The target is a glycosyl transferase family 28 C-terminal domain-containing protein from a Nitrospinota bacterium.

Target sequence: MIYVTVGNHDKPFDRLIAAMDRAAAELGEDVVMQTGVSQSRLRHAKGEPFFTYDKAEELIKSASAVVAHAGIGTIIACRTHGTPLVICPRRAAQGEHLNDHQREIADELSKNPRPGVAVALEESDIVKTLAALRRAGRPAPGNSDTTRGLTDFLRDYINAI

Starting binder: MTNEEKLEIMMKRLFDVDEENFRRILRGELNLAAILPEDGIDGFTPEEIAAAVQEVIDEQMAQ

A model of the two together, with the target as the first chain:
Amino acid sequence: MIYVTVGNHDKPFDRLIAAMDRAAAELGEDVVMQTGVSQSRLRHAKGEPFFTYDKAEELIKSASAVVAHAGIGTIIACRTHGTPLVICPRRAAQGEHLNDHQREIADELSKNPRPGVAVALEESDIVKTLAALRRAGRPAPGNSDTTRGLTDFLRDYINAI
Amino acid sequence: MTNEEKLEIMMKRLFDVDEENFRRILRGELNLAAILPEDGIDGFTPEEIAAAVQEVIDEQMAQ
Repeated sequence: MIYVTVGNHDKPFDRLIAAMDRAAAELGEDVVMQTGVSQSRLRHAKGEPFFTYDKAEELIKSASAVVAHAGIGTIIACRTHGTPLVICPRRAAQGEHLNDHQREIADELSKNPRPGVAVALEESDIVKTLAALRRAGRPAPGNSDTTRGLTDFLRDYINAI
Repeated sequence: MTNEEKLEIMMKRLFDVDEENFRRILRGELNLAAILPEDGIDGFTPEEIAAAVQEVIDEQMAQ
């Protein structure tokens, strides 16, 4: 199954939700979504606005791949469990975020690629990006818990500046 | 760039910390956890974030 998450932002990310619900009709695999405050009706995927933290981690661990906003927690959780991840950043211009900080994260990851993480700046690129990522094979899991993963992520980030 | 400049960029981009609050955090006058969202960010509590950031600050400033 593919897990889709938009994080716990107070702004909708219907662009991602709608794109992945359309893709669910053709993927031949179950799609489970954490939709947040997004308003899209789901026709093909299953979704909840929010999951408990333990349930969200269980979904990431068991997923064949994750498609998500460019949230640090999701990036680290996928790295920890060796789950392939496609990120699609929220855009301020479309009312998805107050600023373009997620685009800055996505640009960094494009510039300094990491195993098992791919960037789709446009929602129309997600399916092909996901297919290419899955052909590359599943990355090795991280060797620390998610808390140590945060510190390691920050070290990597500052060293790349 | 200096290590301090890199820290400022990181904190602005990832945690939306402005220059004034960044200076206060470096001086030990403000705890980052106090200005982060109450529910944290991306599944991390404010305290977890503050601890991780402080570890990176300590490492960068010791160089």

All structures and changes in binding described here are computer predictions, not laboratory measurements.

## Trial 1: M1K/R13Y/F15G

M1K/R13Y/F15G is predicted to weaken binding sharply, so the starting design remains the baseline. There, binder Met1 rests on target Ile161, binder Phe15 lies against target Leu154, and binder Arg13 only grazes target His101, Glu104 and Tyr157. The variant cannot be placed reliably on the target. Removing two hydrophobic side chains from the interface is a plausible cause, but the three mutations cannot be judged separately.

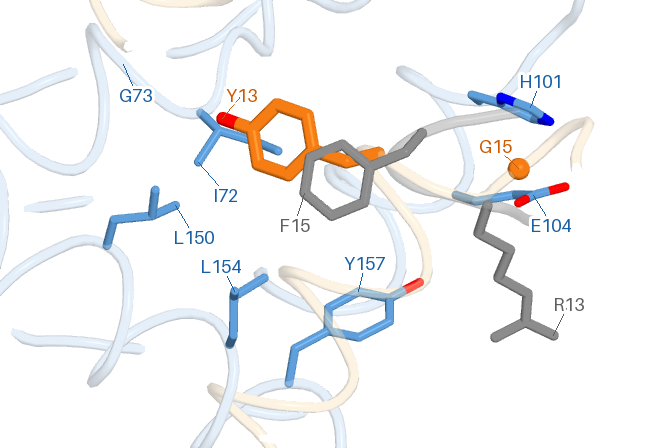
R13Y and F15G, overlaid on the earlier pose near target His101, Glu104, Leu154 and Tyr157, with old side chains gray, new ones orange and target residues blue. In every panel, a dashed line is a polar contact in that particular model; the text counts only contacts that most of the models share.

## Trial 2: V56I

With V56I, the modelled interface is essentially unchanged, and the baseline keeps valine. Val56, in the binder's third helix, touches target Ile158. Isoleucine adds a carbon and also reaches target Leu154 and Arg155. There seems to be room for the larger side chain, but no reward for filling it.

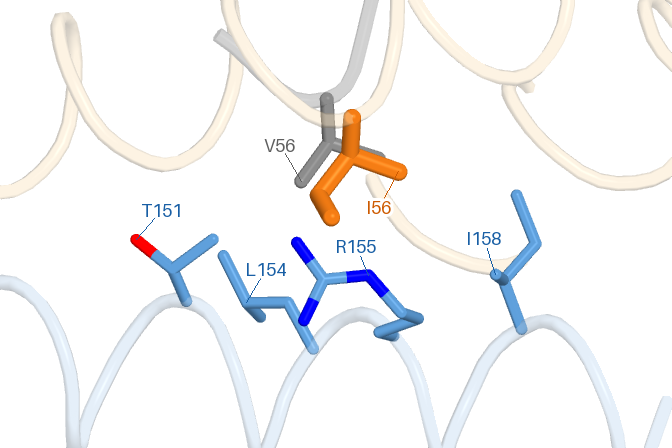
V56I beside target Leu154, Arg155 and Ile158.

## Trial 3: D42E/A52S/E59Q

D42E/A52S/E59Q is computed to be favorable and becomes the baseline. Binder Asp42, in a loop, sits against target Gly71 and Ile72 and hydrogen bonds to the backbone of the latter. The longer glutamate keeps these contacts and also bonds to the backbone of target Gly73.

In the third helix, binder Ser52 preserves alanine's packing against target Leu150 and Thr151 while adding a hydrogen bond to that threonine. Binder Gln59 replaces a salt bridge to target Arg155 with a hydrogen bond. Elsewhere, binder Lys6 gains a hydrogen bond to the backbone of target Ile161, and binder Asp16 gains one to target His101. The added polar contacts may explain the gain, but no single mutation can take the credit.

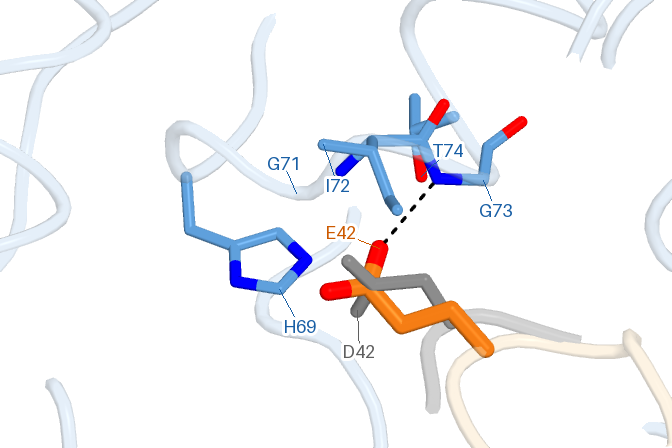
D42E next to target Gly71, Ile72 and Gly73.

## Trial 4: E42Q

E42Q is computed to be roughly neutral and is not adopted. Binder Gln42 gives up glutamate's contacts with target Gly71, Ile72 and Gly73, hydrogen bonding to target Asn8 instead. Binder Ile41 now meets target Ile72 and binder Ile49 meets target Leu150, while binder Lys6 loses its bond to target Ile161. The new contacts may offset the lost ones, and a negative charge at position 42 appears dispensable.

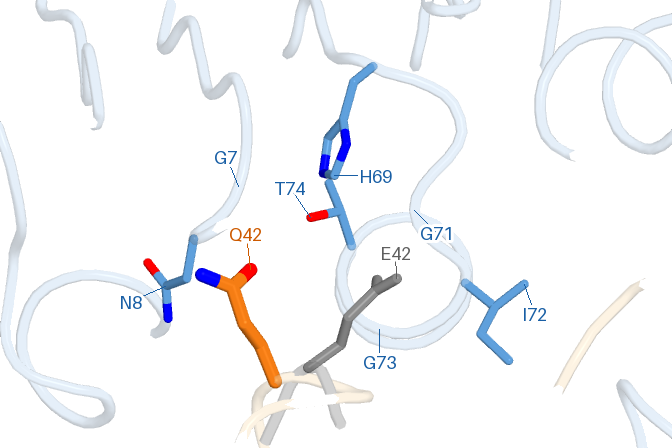
E42Q with target Asn8, Gly71, Ile72 and Gly73.

## Trial 5: E42N

The modelled interface deteriorates with E42N, so glutamate stays. Binder Asn42 touches only target Gly73 and makes neither of glutamate's backbone hydrogen bonds. Binder Lys6 again loses its bond to target Ile161. Since the equally uncharged glutamine is tolerated, the likelier problem is that asparagine is too short to find a substitute partner.

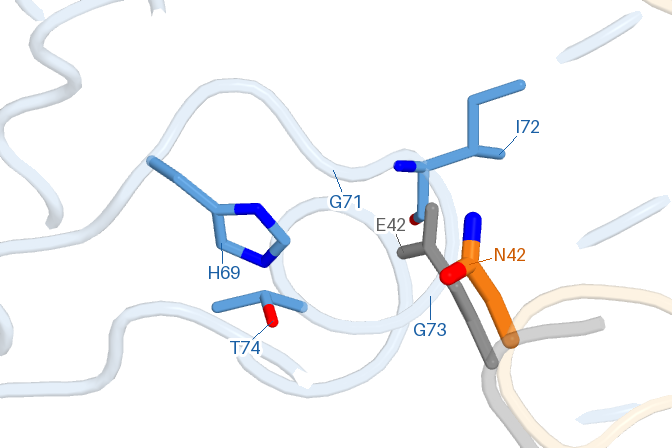
E42N near target Gly71, Ile72 and Gly73.

## Trial 6: R13H

R13H is predicted to weaken binding and is set aside. In the baseline, Arg13 of the binder's first helix forms a salt bridge with target Glu104, a hydrogen bond to target Tyr157 and a backbone hydrogen bond to target His101. Histidine keeps the backbone bond, packs against target His101 and Glu104, and hydrogen bonds to the latter, but no longer bonds to target Tyr157.

Binder Glu42 also shifts, trading its bond to target Ile72 for one to target His69. The rigid, polar ring may fit this spot poorly, though the contacts do not single out a cause.

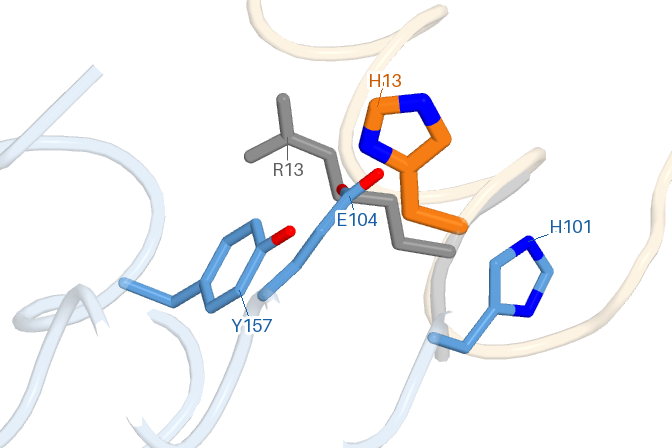
R13H among target His101, Glu104 and Tyr157.

## Trial 7: E48F

E48F is computed to be unfavorable, leaving the baseline as it is. Glu48, in the binder's third helix, only skims target Thr147 and Leu150. Phenylalanine settles against that leucine, and binder Arg13 gains packing on target Tyr157. However, three hydrogen bonds disappear: binder Lys6 to target Ile161, binder Arg13 to target His101, and binder Glu42 to target Ile72. The ring may gain its local contact by nudging the rest of the binder out of position.

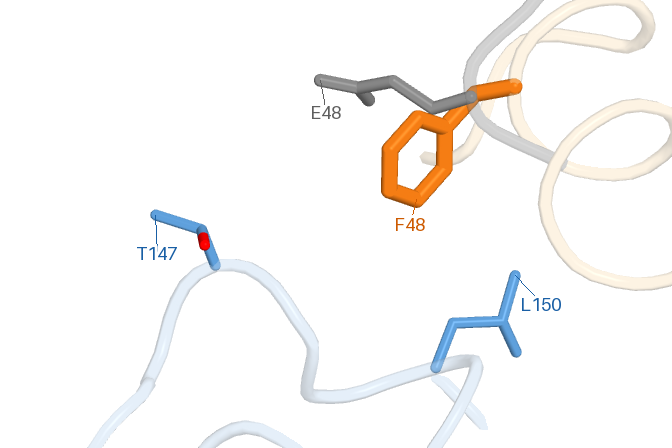
E48F alongside target Thr147 and Leu150.

## Trial 8: K6E

K6E makes the modelled interface deteriorate, and lysine is retained. Lys6, in the binder's first helix, lays its long side chain across target Ile158 and Ile161 and hydrogen bonds to the backbone of the latter. Glutamate keeps only the contact with target Ile158, probably because it is shorter and cannot donate a hydrogen bond.

Other losses follow: binder Met10 leaves target Leu154, binder Val56 leaves target Ile158, and binder Asp16 no longer bonds to target His101. New packing between binder Arg13 and target Tyr157 does not make up for them.

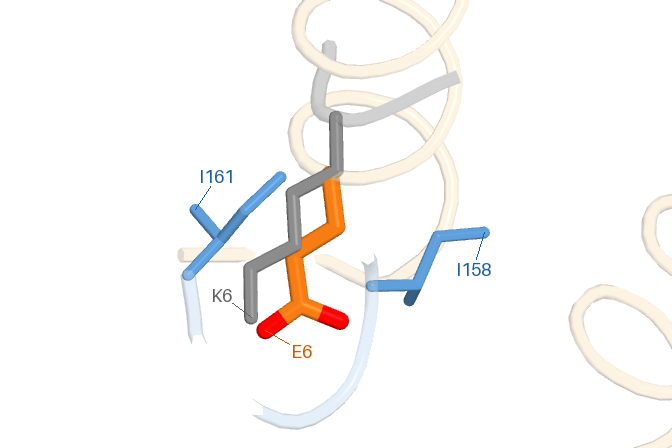
K6E beside target Ile158 and Ile161.

## Trial 9: F22V

F22V is predicted to strengthen binding and joins the baseline. Position 22 lies in the binder's second helix, where neither phenylalanine nor valine makes steady contact with the target. Binder Glu42 gains packing against target Gly73, while binder Val56 loses it against target Ile158. These changes do not explain the gain, which may come from how the binder's own helices fit together.

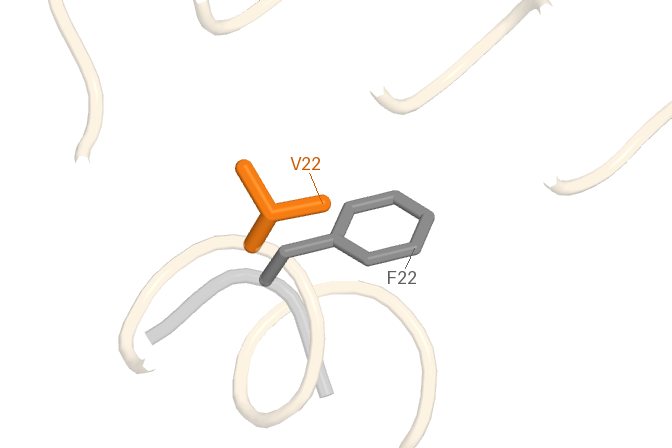
F22V, with no target residue close enough to draw.

## Trial 10: D16G

D16G is computed to be unfavorable and is dropped. Asp16, in the loop after the binder's first helix, hydrogen bonds to target Asn99 and His101. Glycine has no side chain to do this and makes no lasting target contact. Binder Arg13 also loses its bond to target Tyr157, and binder Glu42 its packing on target Gly73. The aspartate probably anchors this binder loop to the target's polar loop.

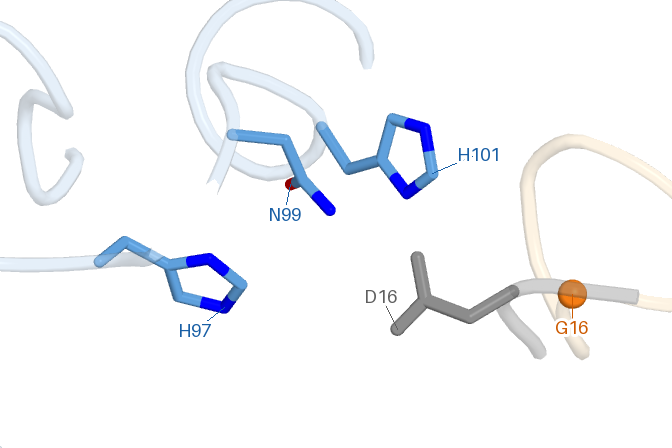
D16G near target His97, Asn99 and His101.

## Trial 11: K12V/G43I/F44M

The modelled interface deteriorates severely with K12V/G43I/F44M, and none of the three is kept. In the baseline, binder Lys12 and Gly43 make backbone hydrogen bonds to target His101 and Tyr53, respectively. Binder Phe44 nestles against target Ile76, Thr146 and Leu150.

No dependable bound arrangement emerges for the variant. Isoleucine may distort a loop that needs glycine's flexibility, methionine may fill the ring's place poorly, or valine may destabilize the first helix. This trial cannot distinguish among these explanations.

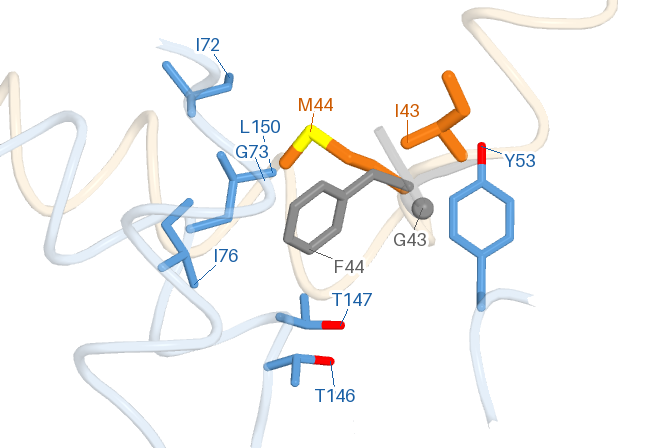
G43I and F44M, overlaid on the earlier pose near target Tyr53, Ile76, Thr146 and Leu150.

## Trial 12: D16V

D16V is predicted to weaken binding drastically, so aspartate stays. Valine's side chain cannot reproduce the hydrogen bonds from binder Asp16 to target Asn99 and His101, and the variant has no trustworthy placement on the target. The penalty exceeds glycine's, suggesting that a branched hydrophobic group also crowds this polar site or strains the binder's loop.

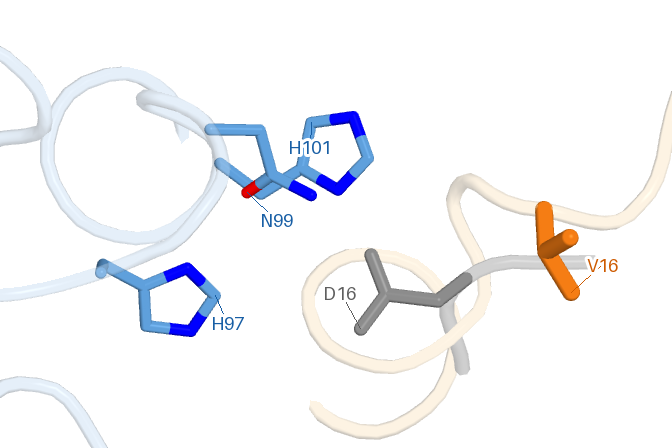
D16V, overlaid on the earlier pose near target His97, Asn99 and His101.

## Trial 13: I41F

With I41F the modelled interface improves, giving a new baseline. Neither residue at this binder loop position touches the target consistently. The only contact change is that neighboring binder Glu42 loses its hydrogen bond to the backbone of target Ile72, which does not account for the gain. The ring might support the loop from within the binder.

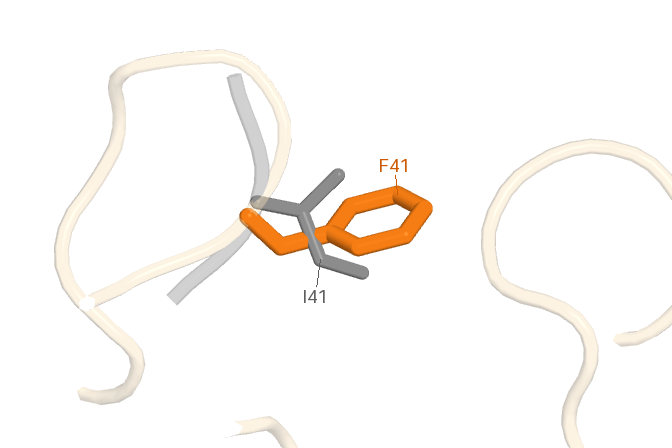
I41F, with no target residue near enough to be shown.

## Trial 14: R13Q

R13Q is computed to be strongly unfavorable and is not carried forward. Binder Arg13 now packs against target His101, Glu104 and Ile105, besides its salt bridge to target Glu104 and hydrogen bond to target Tyr157. Glutamine keeps that hydrogen bond and the packing on the glutamate, but loses the rest.

Binder Met10 gains contact with target Tyr157, and binder Phe41 with target Ile72, without rescuing the design. Poorer packing around target His101 may contribute, though the contacts leave the size of the penalty unexplained.

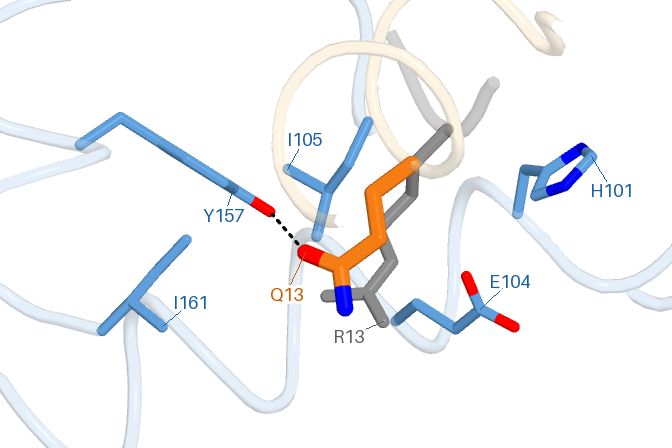
R13Q with target His101, Glu104, Ile105 and Tyr157.

## Trial 15: I49L

I49L is predicted to weaken binding, and the baseline keeps isoleucine. Ile49, in the binder's third helix, just brushes target Leu150. Leucine packs against it more fully, and binder Met10 gains contact with target Tyr157. These added contacts offer no reason for the decline, although leucine's different branching could disturb the binder's internal packing.

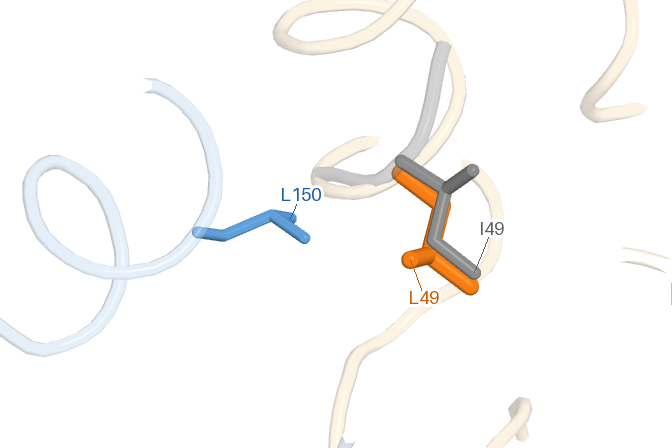
I49L next to target Leu150.

## Trial 16: R13V

R13V is computed to be favorable and is carried forward. Binder Val13 retains arginine's packing against target His101 and Glu104, but gives up the salt bridge, the contact with target Ile105 and the hydrogen bond to target Tyr157. Meanwhile, binder Met10 gains packing on target Tyr157, and binder Leu14 on target Phe153.

The salt bridge therefore appears dispensable, and its loss alone cannot explain the histidine and glutamine results. A compact nonpolar side chain may let the first helix seat more closely against the target's hydrophobic surface.

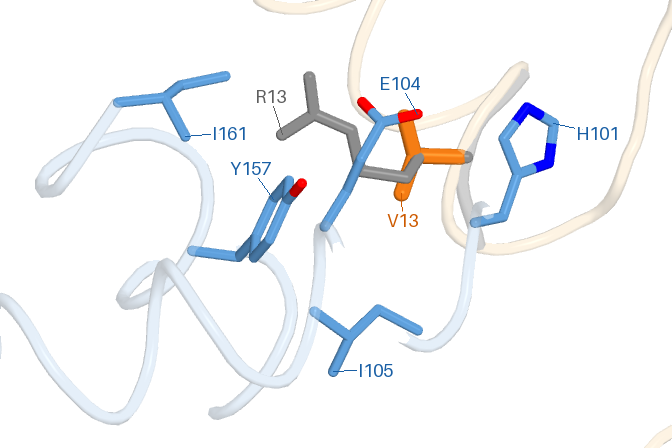
R13V among target His101, Glu104, Ile105 and Tyr157.

## What the predictions favor

The best design combines R13V/F22V/I41F/D42E/A52S/E59Q. It has a confidently modelled interface and is predicted to bind much more strongly than the starting binder.

Final binder: MTNEEKLEIMMKVLFDVDEENVRRILRGELNLAAILPEDGFEGFTPEEIAASVQEVIDQQMAQ

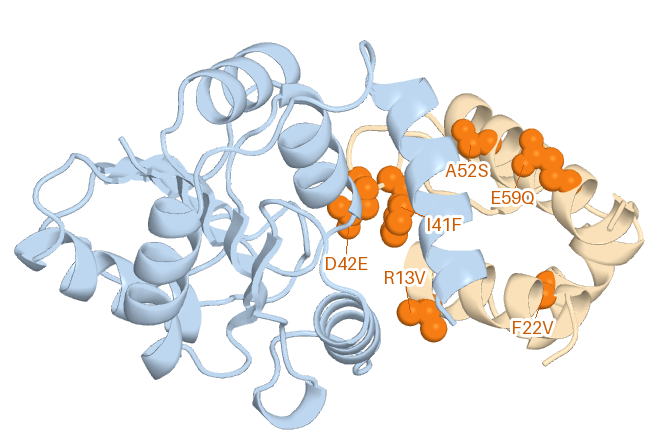
The final complex, with the target pale blue, the binder pale orange and side chains that differ from the start as orange spheres.

The predictions favor hydrophobic coverage of the target's last helix and the nearby Ile72, Ile76 and Ile105. Binder Met10, Leu14, Phe15 and Phe44 supply much of it, with binder Val56 on target Leu154 and binder Met1 and Ile9 on target Ile161.

Around this patch, the models favor specific polar partners: binder Lys6 for the backbone of target Ile161, binder Asp16 for target Asn99 and His101, and a long polar residue at binder position 42, either glutamate or glutamine. Binder Ser52 pairs with target Thr151, and binder Glu55 and Gln59 with target Arg155, although their individual value is untested. At binder position 13, a small hydrophobic valine does best. Binder Val22 and Phe41 also help, apparently indirectly.

In the binder, the predictions argue against glutamate at 6, histidine or glutamine at 13, glycine or valine at 16, and asparagine at 42. They also discourage extra packing on target Leu150 through phenylalanine at binder position 48 or leucine at 49, since both add contact yet weaken predicted binding.